A binder for this site had to cover a small nonpolar patch while accommodating the acidic and basic side chains around it. The target was a response regulator transcription factor from a Chloroflexota bacterium, possibly a single domain of it, and the starting design was a 71-residue helical minibinder.

Target sequence: MRIVVADGNRATRYGVSAALRDEPDMAIVGEAEDGYAAIRLAQDLRPDVLVVDLSLARIRGLDVIRELAAALPQIRILVFSNETRLRADAFREGAAAFVTKDSREEKLLSEIRRVTAPTHSSASIVGRAMQP

Starting binder: MRRLSPEEIVDRAIELLDELREVVREGASYEPVRELLEKLEELRSKIPEEAIRDFDSAFWFSDRVARRFRR

Here is the predicted structure of the unmutated complex.
């Protein structure tokens, strides 16, 4: 899985990058500090997952979600934010998951894997029977 | 001694975290790892309570290392 992390907070980018680096199925392909860079990297790199903060400068996180959901719907958008009041809005705009920043490391990793897993439509039923 | 901003605390913590990753990767003994974990906990304790939620992810690696040594 190819992942872009978009957050203005250096501590957050460091921690998420370190957590993903230790996972053999995950790779960080870019980091963005604001909403403009987040959109540009998503367009240029076409990641599997965008991990995005809602408080991005220049272009707000909800607007990043809306833009990318329309333009690049194959990108799974995971919100990583403590702005829980915006949870419903984030899903309305096209987010696939919402994880709070005070969550445990394992929660972020499991949600990244969940949103990139094959869907549970007809193909999923076969896949589930073949996976442990 | 002056008060450290949350950003200065994070900068120092990242330096120690990078050193911890190197020491663990090299298979270092318990004592260098313990010393780094203690320094990291001291820095973490200086983060204001209302801000600490924004910084938790930075310390995920050191928490994982600490759990390994307590086993």
């Amino acid at each position: 899985m190819r992942i872009v992390v978009a957050d203005g907070n250096r501590a957050t980018r460091y921690g998420v990058s370190a957590a993903l680096r230790d996972e053999p199925d995950m790779a960080i392909v870019g980091e963005a500090e604001d909403g403009y860079a987040a959109i540009r990297l998503a367009q240029d790199l076409r990641p599997d997952v965008l991990v995005v903060d809602l408080s991005l400068a220049r272009i707000r996180g909800l607007d990043v979600i809306r833009e990318l959901a329309a333009a690049l719907p194959q990108i799974r958008i995971l919100v990583f934010s403590n702005e829980t009041r915006l949870r419903a809005d984030a899903f309305r705009e096209g987010a696939a998951a919402f994880v709070t920043k005070d969550s445990r490391e394992e929660k972020l990793l499991s949600e990244i894997r969940r949103v990139t897993a094959p869907t549970h439509s007809s193909a999923s039923i076969v896949g589930r029977a073949m996976q442990p | 001694m002056r008060r450290l901003s949350p950003e200065e605390i994070v900068d120092r913590a990242i330096e120690l975290l990078d050193e911890l990753r190197e020491v663990v990767r090299e298979g270092a003994s318990y004592e260098p790892v313990r010393e780094l974990l203690e320094k990291l906990e001291e820095l973490r304790s200086k983060i204001p309570e209302e801000a600490i939620r924004d910084f938790d992810s930075a310390f995920w690696f050191s928490d994982r290392v600490a759990r390994r040594f307590r086993r």

The binder's first helix lay against target Arg10, Ala11 and Tyr14, while its third reached target Phe80, Glu105 and Glu106. Structures and the effects of substitutions were all inferred from a predictive model, not measured. Each candidate was built on and compared with the reference, the best design up to that point. Substitutions always refer to the binder.

## Candidate 1

After p.Asp11Trp/p.Arg53Glu, predicted affinity was far lower. Asp11 in the first helix had formed a salt bridge with target Arg10, and Arg53 in the third with target Asp102. Neither replacement could preserve its pairing, but the model found no reliable pose to show which mattered.

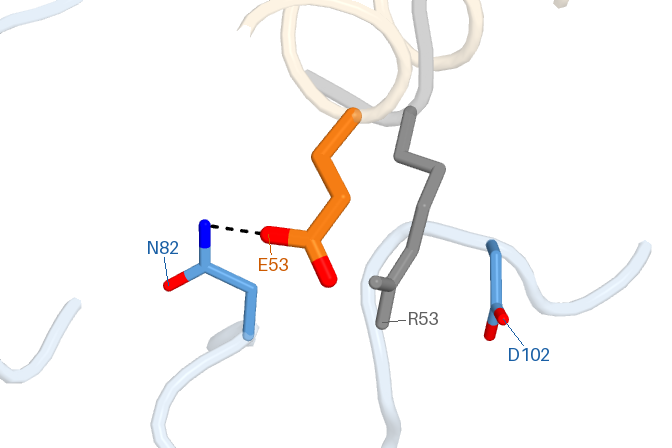
Binder p.Arg53Glu near target Asn82 and Asp102, with the old side chain gray, the new one orange and target residues blue. Throughout, dashed lines are the polar contacts of just the one model drawn; only those that persist from model to model count as bonds in the text.

## Candidate 2

The p.Ile14Asp/p.Arg21Gln/p.Arg53Tyr variant was predicted to bind far worse. Its placement was uncertain. Charge replaced the hydrophobic Ile14, which had rested on target Arg10 and Tyr14, and the arginines that paired with target Asp22 and Asp102 were gone. Any of these could have contributed.

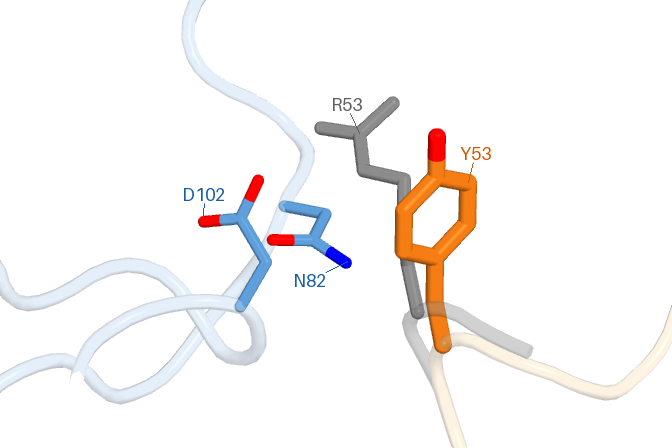
Binder p.Arg53Tyr near target Asn82 and Asp102.

## Candidate 3

The verdict on p.Arg53Glu alone was essentially unchanged predicted binding, and the reference stayed. A salt bridge with target Asp102 became a close approach of like charges. That bridge therefore seemed dispensable, casting suspicion on p.Asp11Trp in candidate 1.

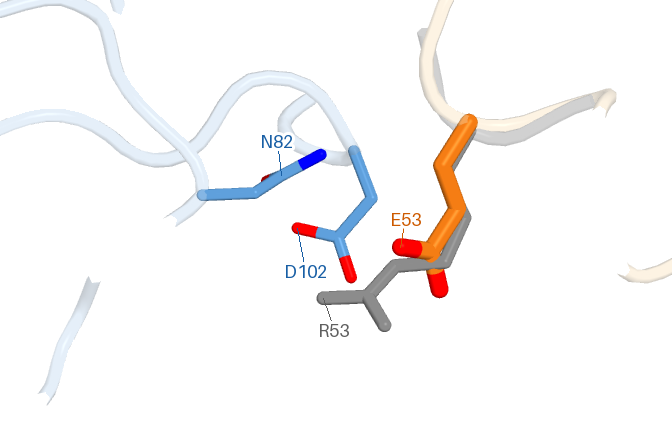
Binder p.Arg53Glu beside target Asn82 and Asp102.

## Candidate 4

With p.Leu17Asn/p.Arg21Leu/p.Phe61Ile, the modelled complex was likely looser than the reference. Asn17 still met target Tyr14, but offered its ring a more polar partner, and Leu21 could not keep the salt bridge to target Asp22. New packing of Ile61 on target Ala18 apparently did not compensate.

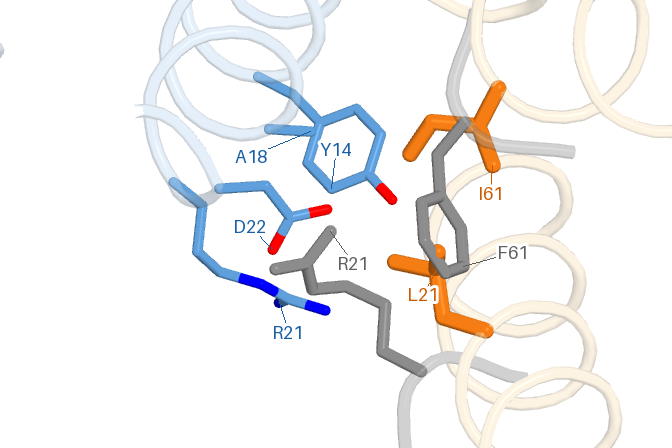
Binder p.Arg21Leu/p.Phe61Ile with target Tyr14, Ala18, Arg21 and Asp22.

## Candidate 5

After p.Ser57Glu/p.Ala58Val/p.Phe61Ile/p.Arg67Asp, computed affinity fell sharply. No dependable pose emerged. Ser57 and Ala58 had sat against target Phe80 and Ala11, where added charge or bulk may have fitted poorly, and Asp67 could not reproduce the salt bridge to target Glu106.

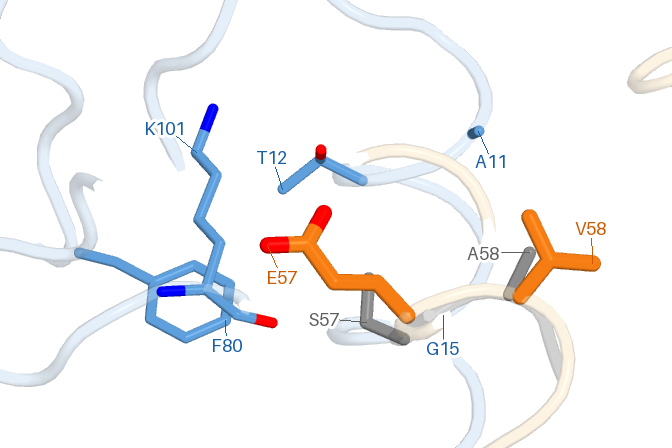
Binder p.Ser57Glu/p.Ala58Val, laid onto the earlier design's pose, with target Ala11, Thr12, Gly15, Phe80 and Lys101.

## Candidate 6

The p.Ser57Val variant was predicted to bind better and became the reference. Serine had packed only on target Phe80, whereas valine also reached target Thr12, Gly15 and Lys101. Its branched, nonpolar side chain probably filled this hollow better than a small hydroxyl-bearing one.

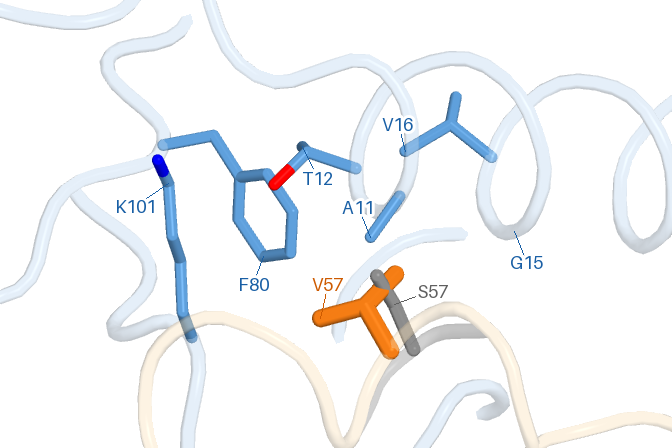
Binder p.Ser57Val among target Ala11, Thr12, Gly15, Val16, Phe80 and Lys101.

## Candidate 7

For p.Ala58Tyr/p.Phe61Tyr/p.Arg67Glu, the result was much poorer predicted binding. The model could not place the binder with confidence. Tyrosine may have been too large where Ala58 met target Ala11, and Glu67 put an acid where arginine had paired with target Glu106.

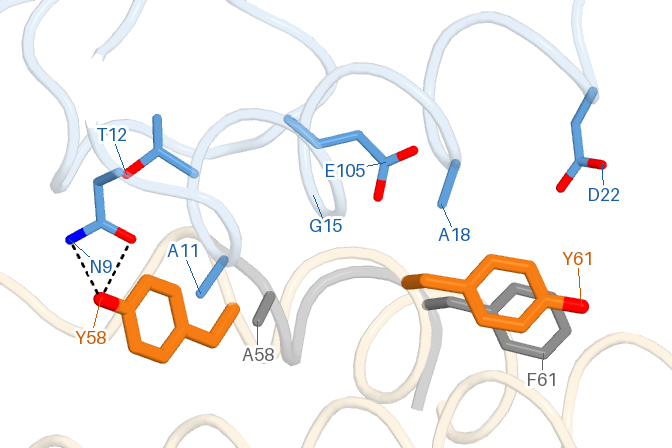
Binder p.Ala58Tyr/p.Phe61Tyr near target Asn9, Ala11, Thr12, Gly15, Ala18, Asp22 and Glu105.

## Candidate 8

The model rated p.Leu17Ala/p.Arg53Met/p.Asp54Tyr/p.Arg67Ser as likely looser than the reference. The first three positions kept their contacts with target Tyr14, Asn82 and Asn9, respectively. Ser67 lost the salt bridge to target Glu106, and binder Val57 slipped off target Lys101, both plausible costs.

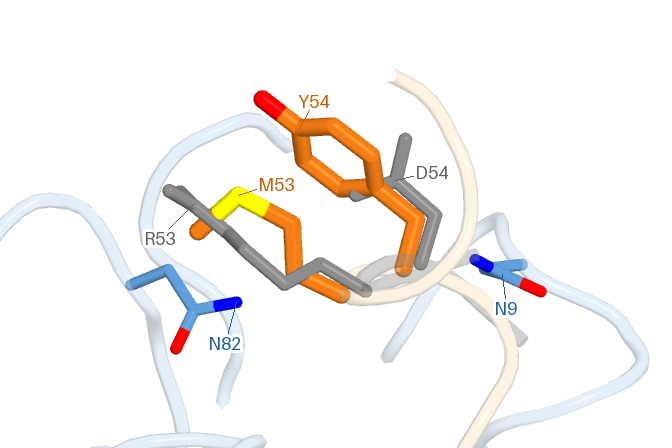
Binder p.Arg53Met/p.Asp54Tyr beside target Asn9 and Asn82.

## Candidate 9

After p.Ile14Leu/p.Arg21Tyr/p.Asp54Asn/p.Arg67Glu, predicted affinity was lower. Leu14 and Asn54 preserved the earlier contacts, while Tyr21 traded a salt bridge with target Asp22 for packing on target Arg21. Position 67 again lost target Glu106, and binder Val10 left target Ala11. No single cause could be isolated.

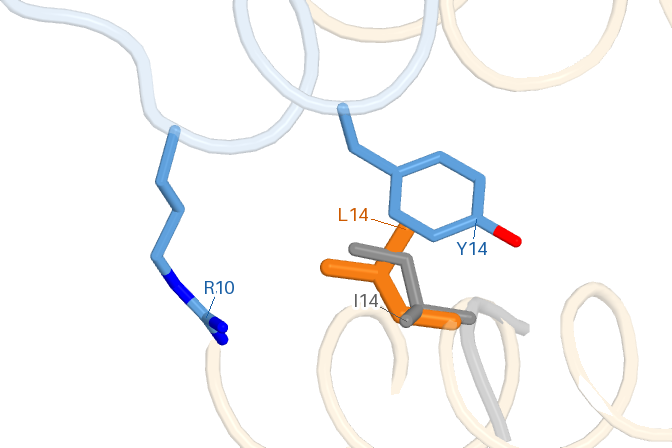
Binder p.Ile14Leu against target Arg10 and Tyr14.

## Candidate 10

The p.Val10Leu/p.Arg25Lys/p.Trp60Met variant bound better in the prediction and became the reference. The longer Leu10 reached target Arg10 as well as Ala11, and Lys25 gained a salt bridge to target Asp22. Met60 touched target Gly15 and Glu105, covering less surface than tryptophan. Binder Glu7 and Asp18 also formed salt bridges with target Arg10 and Arg21, so credit belonged to the set.

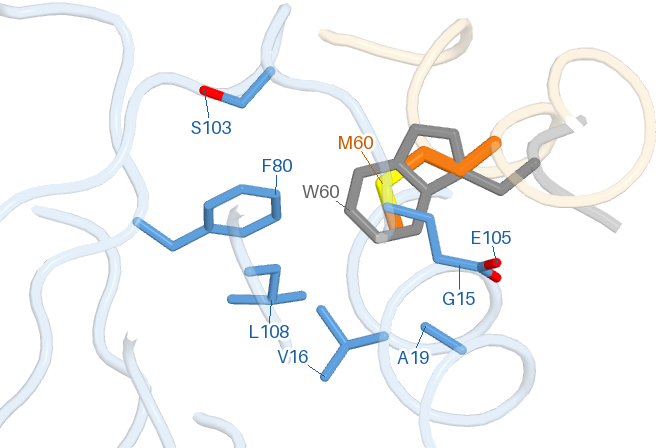
Binder p.Trp60Met with target Gly15, Val16, Ala19, Phe80, Ser103, Glu105 and Leu108.

## Candidate 11

The upshot of p.Glu7Phe was far poorer predicted binding. Glu7, early in the first helix, had held target Arg10 through a salt bridge and a backbone hydrogen bond, whereas phenylalanine only grazed it. Although other contacts shifted too, this lone substitution suggested that the arginine needed an acidic partner here.

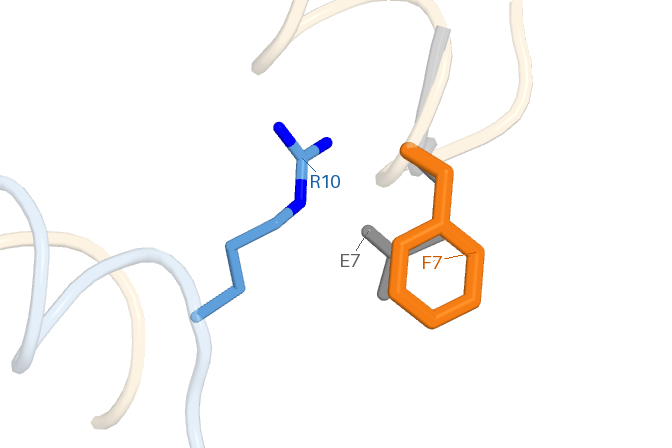
Binder p.Glu7Phe beside target Arg10.

## Candidate 12

With p.Arg21Asp/p.Asp54Thr/p.Met60Leu/p.Arg67Trp, the binder was expected to be far looser than the reference. It had no convincing pose. The substitutions removed the charges pairing with target Lys101 and Glu106, placed an acid near target Asp22 and reshaped the side chain on target Gly15, leaving several possible causes.

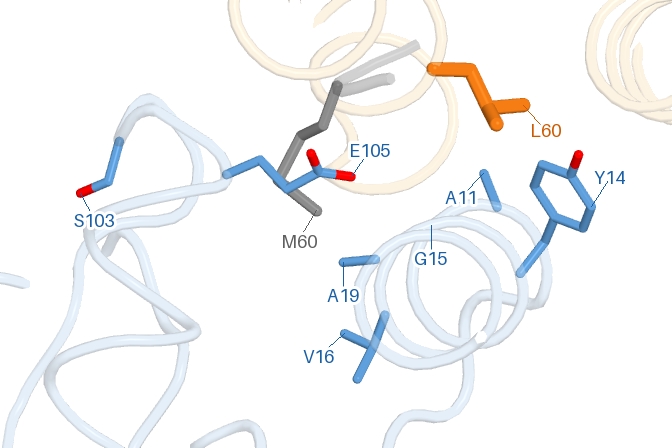
Binder p.Met60Leu, laid onto the earlier design's pose, with target Ala11, Tyr14, Gly15, Val16, Ala19, Ser103 and Glu105.

## Candidate 13

After p.Arg53Glu on the current reference, predicted affinity was about the same, and the substitution was not kept. Arginine's salt bridge to target Asp53 and backbone hydrogen bond to target Asn9 gave way to a hydrogen bond with target Asn82. This position appeared to tolerate either charge by changing partners.

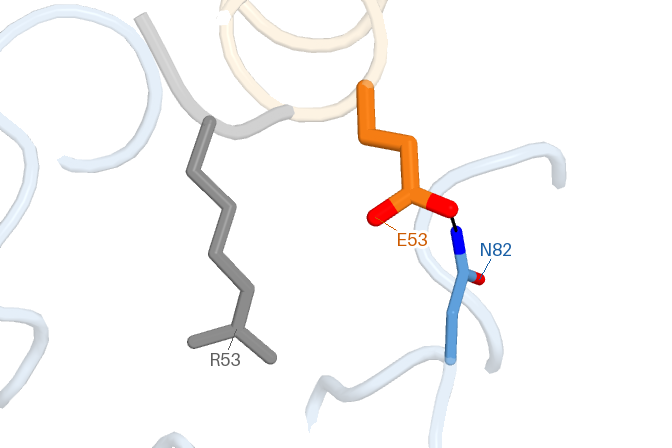
Binder p.Arg53Glu beside target Asn82, with the old binder laid onto the new pose.

## Candidate 14

The p.Arg21Tyr/p.Ile52Val/p.Arg53Glu/p.Phe55Leu variant was predicted to bind better and became the reference. Tyr21 packed on target Arg21 without the former like-charge repulsion and hydrogen-bonded to target Asp22. Glu53 bonded to target Asn82, Val52 and Leu55 made little or no contact, and binder Met60 reached target Phe80. Tyrosine was a plausible contributor, though it had also appeared in the weaker-scoring candidate 9.

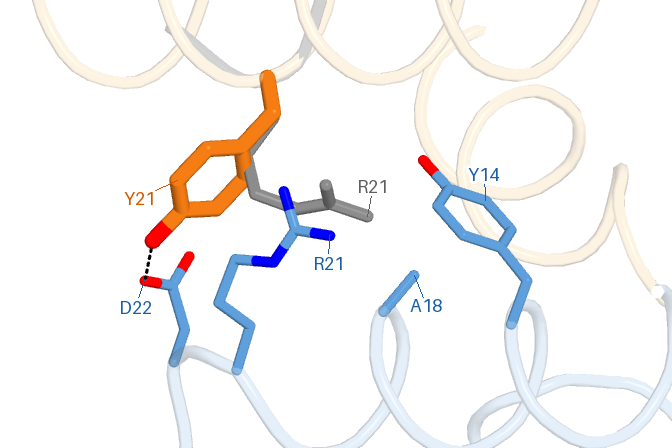
Binder p.Arg21Tyr with target Tyr14, Ala18, Arg21 and Asp22.

## Candidate 15

For p.Met60His/p.Phe61Leu/p.Arg67Asp, the outcome was much poorer predicted binding. The more polar His60 kept target Glu105 but lost target Gly15 and Phe80, and Leu61 made no lasting contact. Asp67 gave up the salt bridge to target Glu106. Lost packing and lost charge pairing may both have counted.

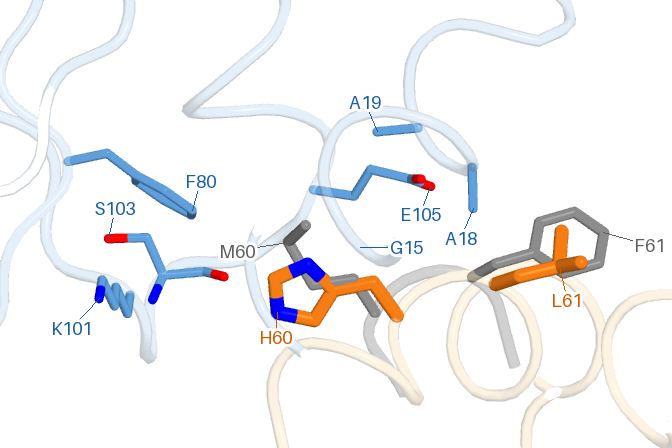
Binder p.Met60His/p.Phe61Leu near target Gly15, Ala18, Ala19, Phe80, Lys101, Ser103 and Glu105.

## Candidate 16

The model rated p.Ser5Thr/p.Glu41Asp as likely tighter than the reference, which it replaced. Position 5 lay in a loop and position 41 in the second helix. Neither touched the target consistently before or after, so contacts did not explain the gain.

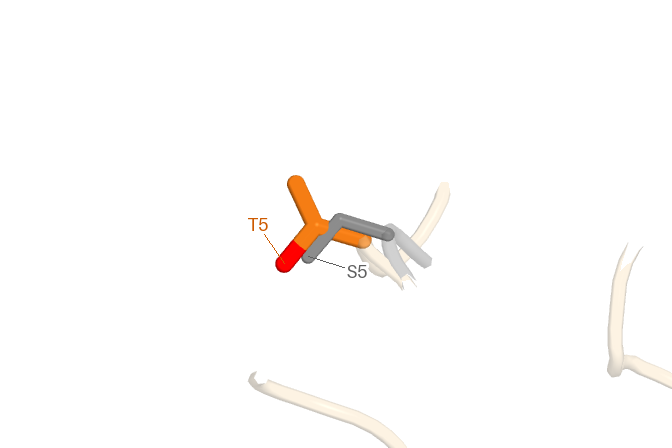
Binder p.Ser5Thr, with no target residue close enough to draw.

## Candidate 17

After p.Asp54Asn/p.Arg67Ile, computed affinity was far lower. Asn54 packed on target Lys101 in place of the backbone hydrogen bond to target Asn9. Ile67 lost the salt bridge to target Glu106 and scarcely reached target Arg104. Shedding the like-charge approach to that arginine apparently did not offset the losses.

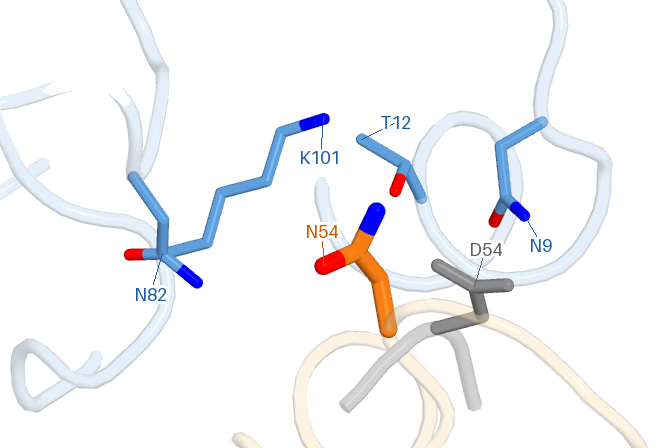
Binder p.Asp54Asn with target Asn9, Thr12, Asn82 and Lys101.

## Final design and preferences of the site

Candidate 16 was the best overall, carrying the substitutions of candidates 6, 10, 14 and 16. It had a confidently modelled interface and ranked far above the start in predicted binding.

Final binder: MRRLTPEEILDRAIELLDELYEVVKEGASYEPVRELLEKLDELRSKIPEEAVEDLDVAFMFSDRVARRFRR

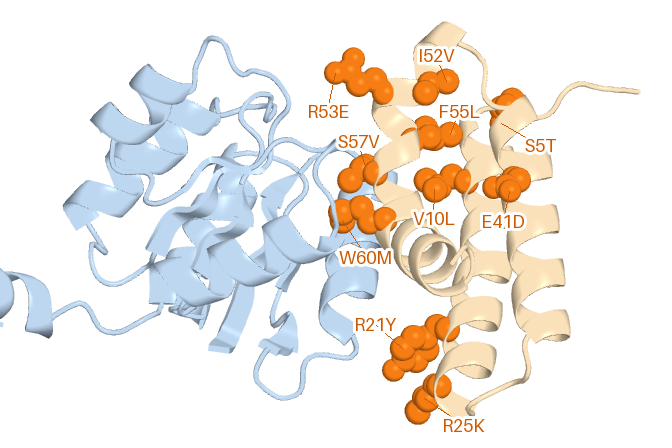
The final complex, with the target pale blue, the binder pale orange and side chains that differ from the start as orange spheres.

On the binder's first helix, the predictions favored acids at 7 and 11 facing target Arg10, with Glu7 the better established. Leu10 covered target Arg10 and Ala11, while hydrophobic Ile14 and Leu17 and hydrogen-bonding Asp18 met target Tyr14. Tyr21 suited the oppositely charged target Arg21 and Asp22.

On the third helix, they favored compact, nonpolar Val57 against target Phe80, the only gain traced to one substitution, with small Ala58 and flexible Met60 alongside. Binder Arg64 and Arg67 paired with target Glu105 and Glu106, and position 53 accepted either charge. Every candidate that replaced binder Asp54, Ala58, Phe61 or Arg67 fared worse, although none was changed alone. The predictions thus argued against disturbing those residues, putting charge at the packing positions 14 and 57, or swapping the acids beside target Arg10 for aromatics.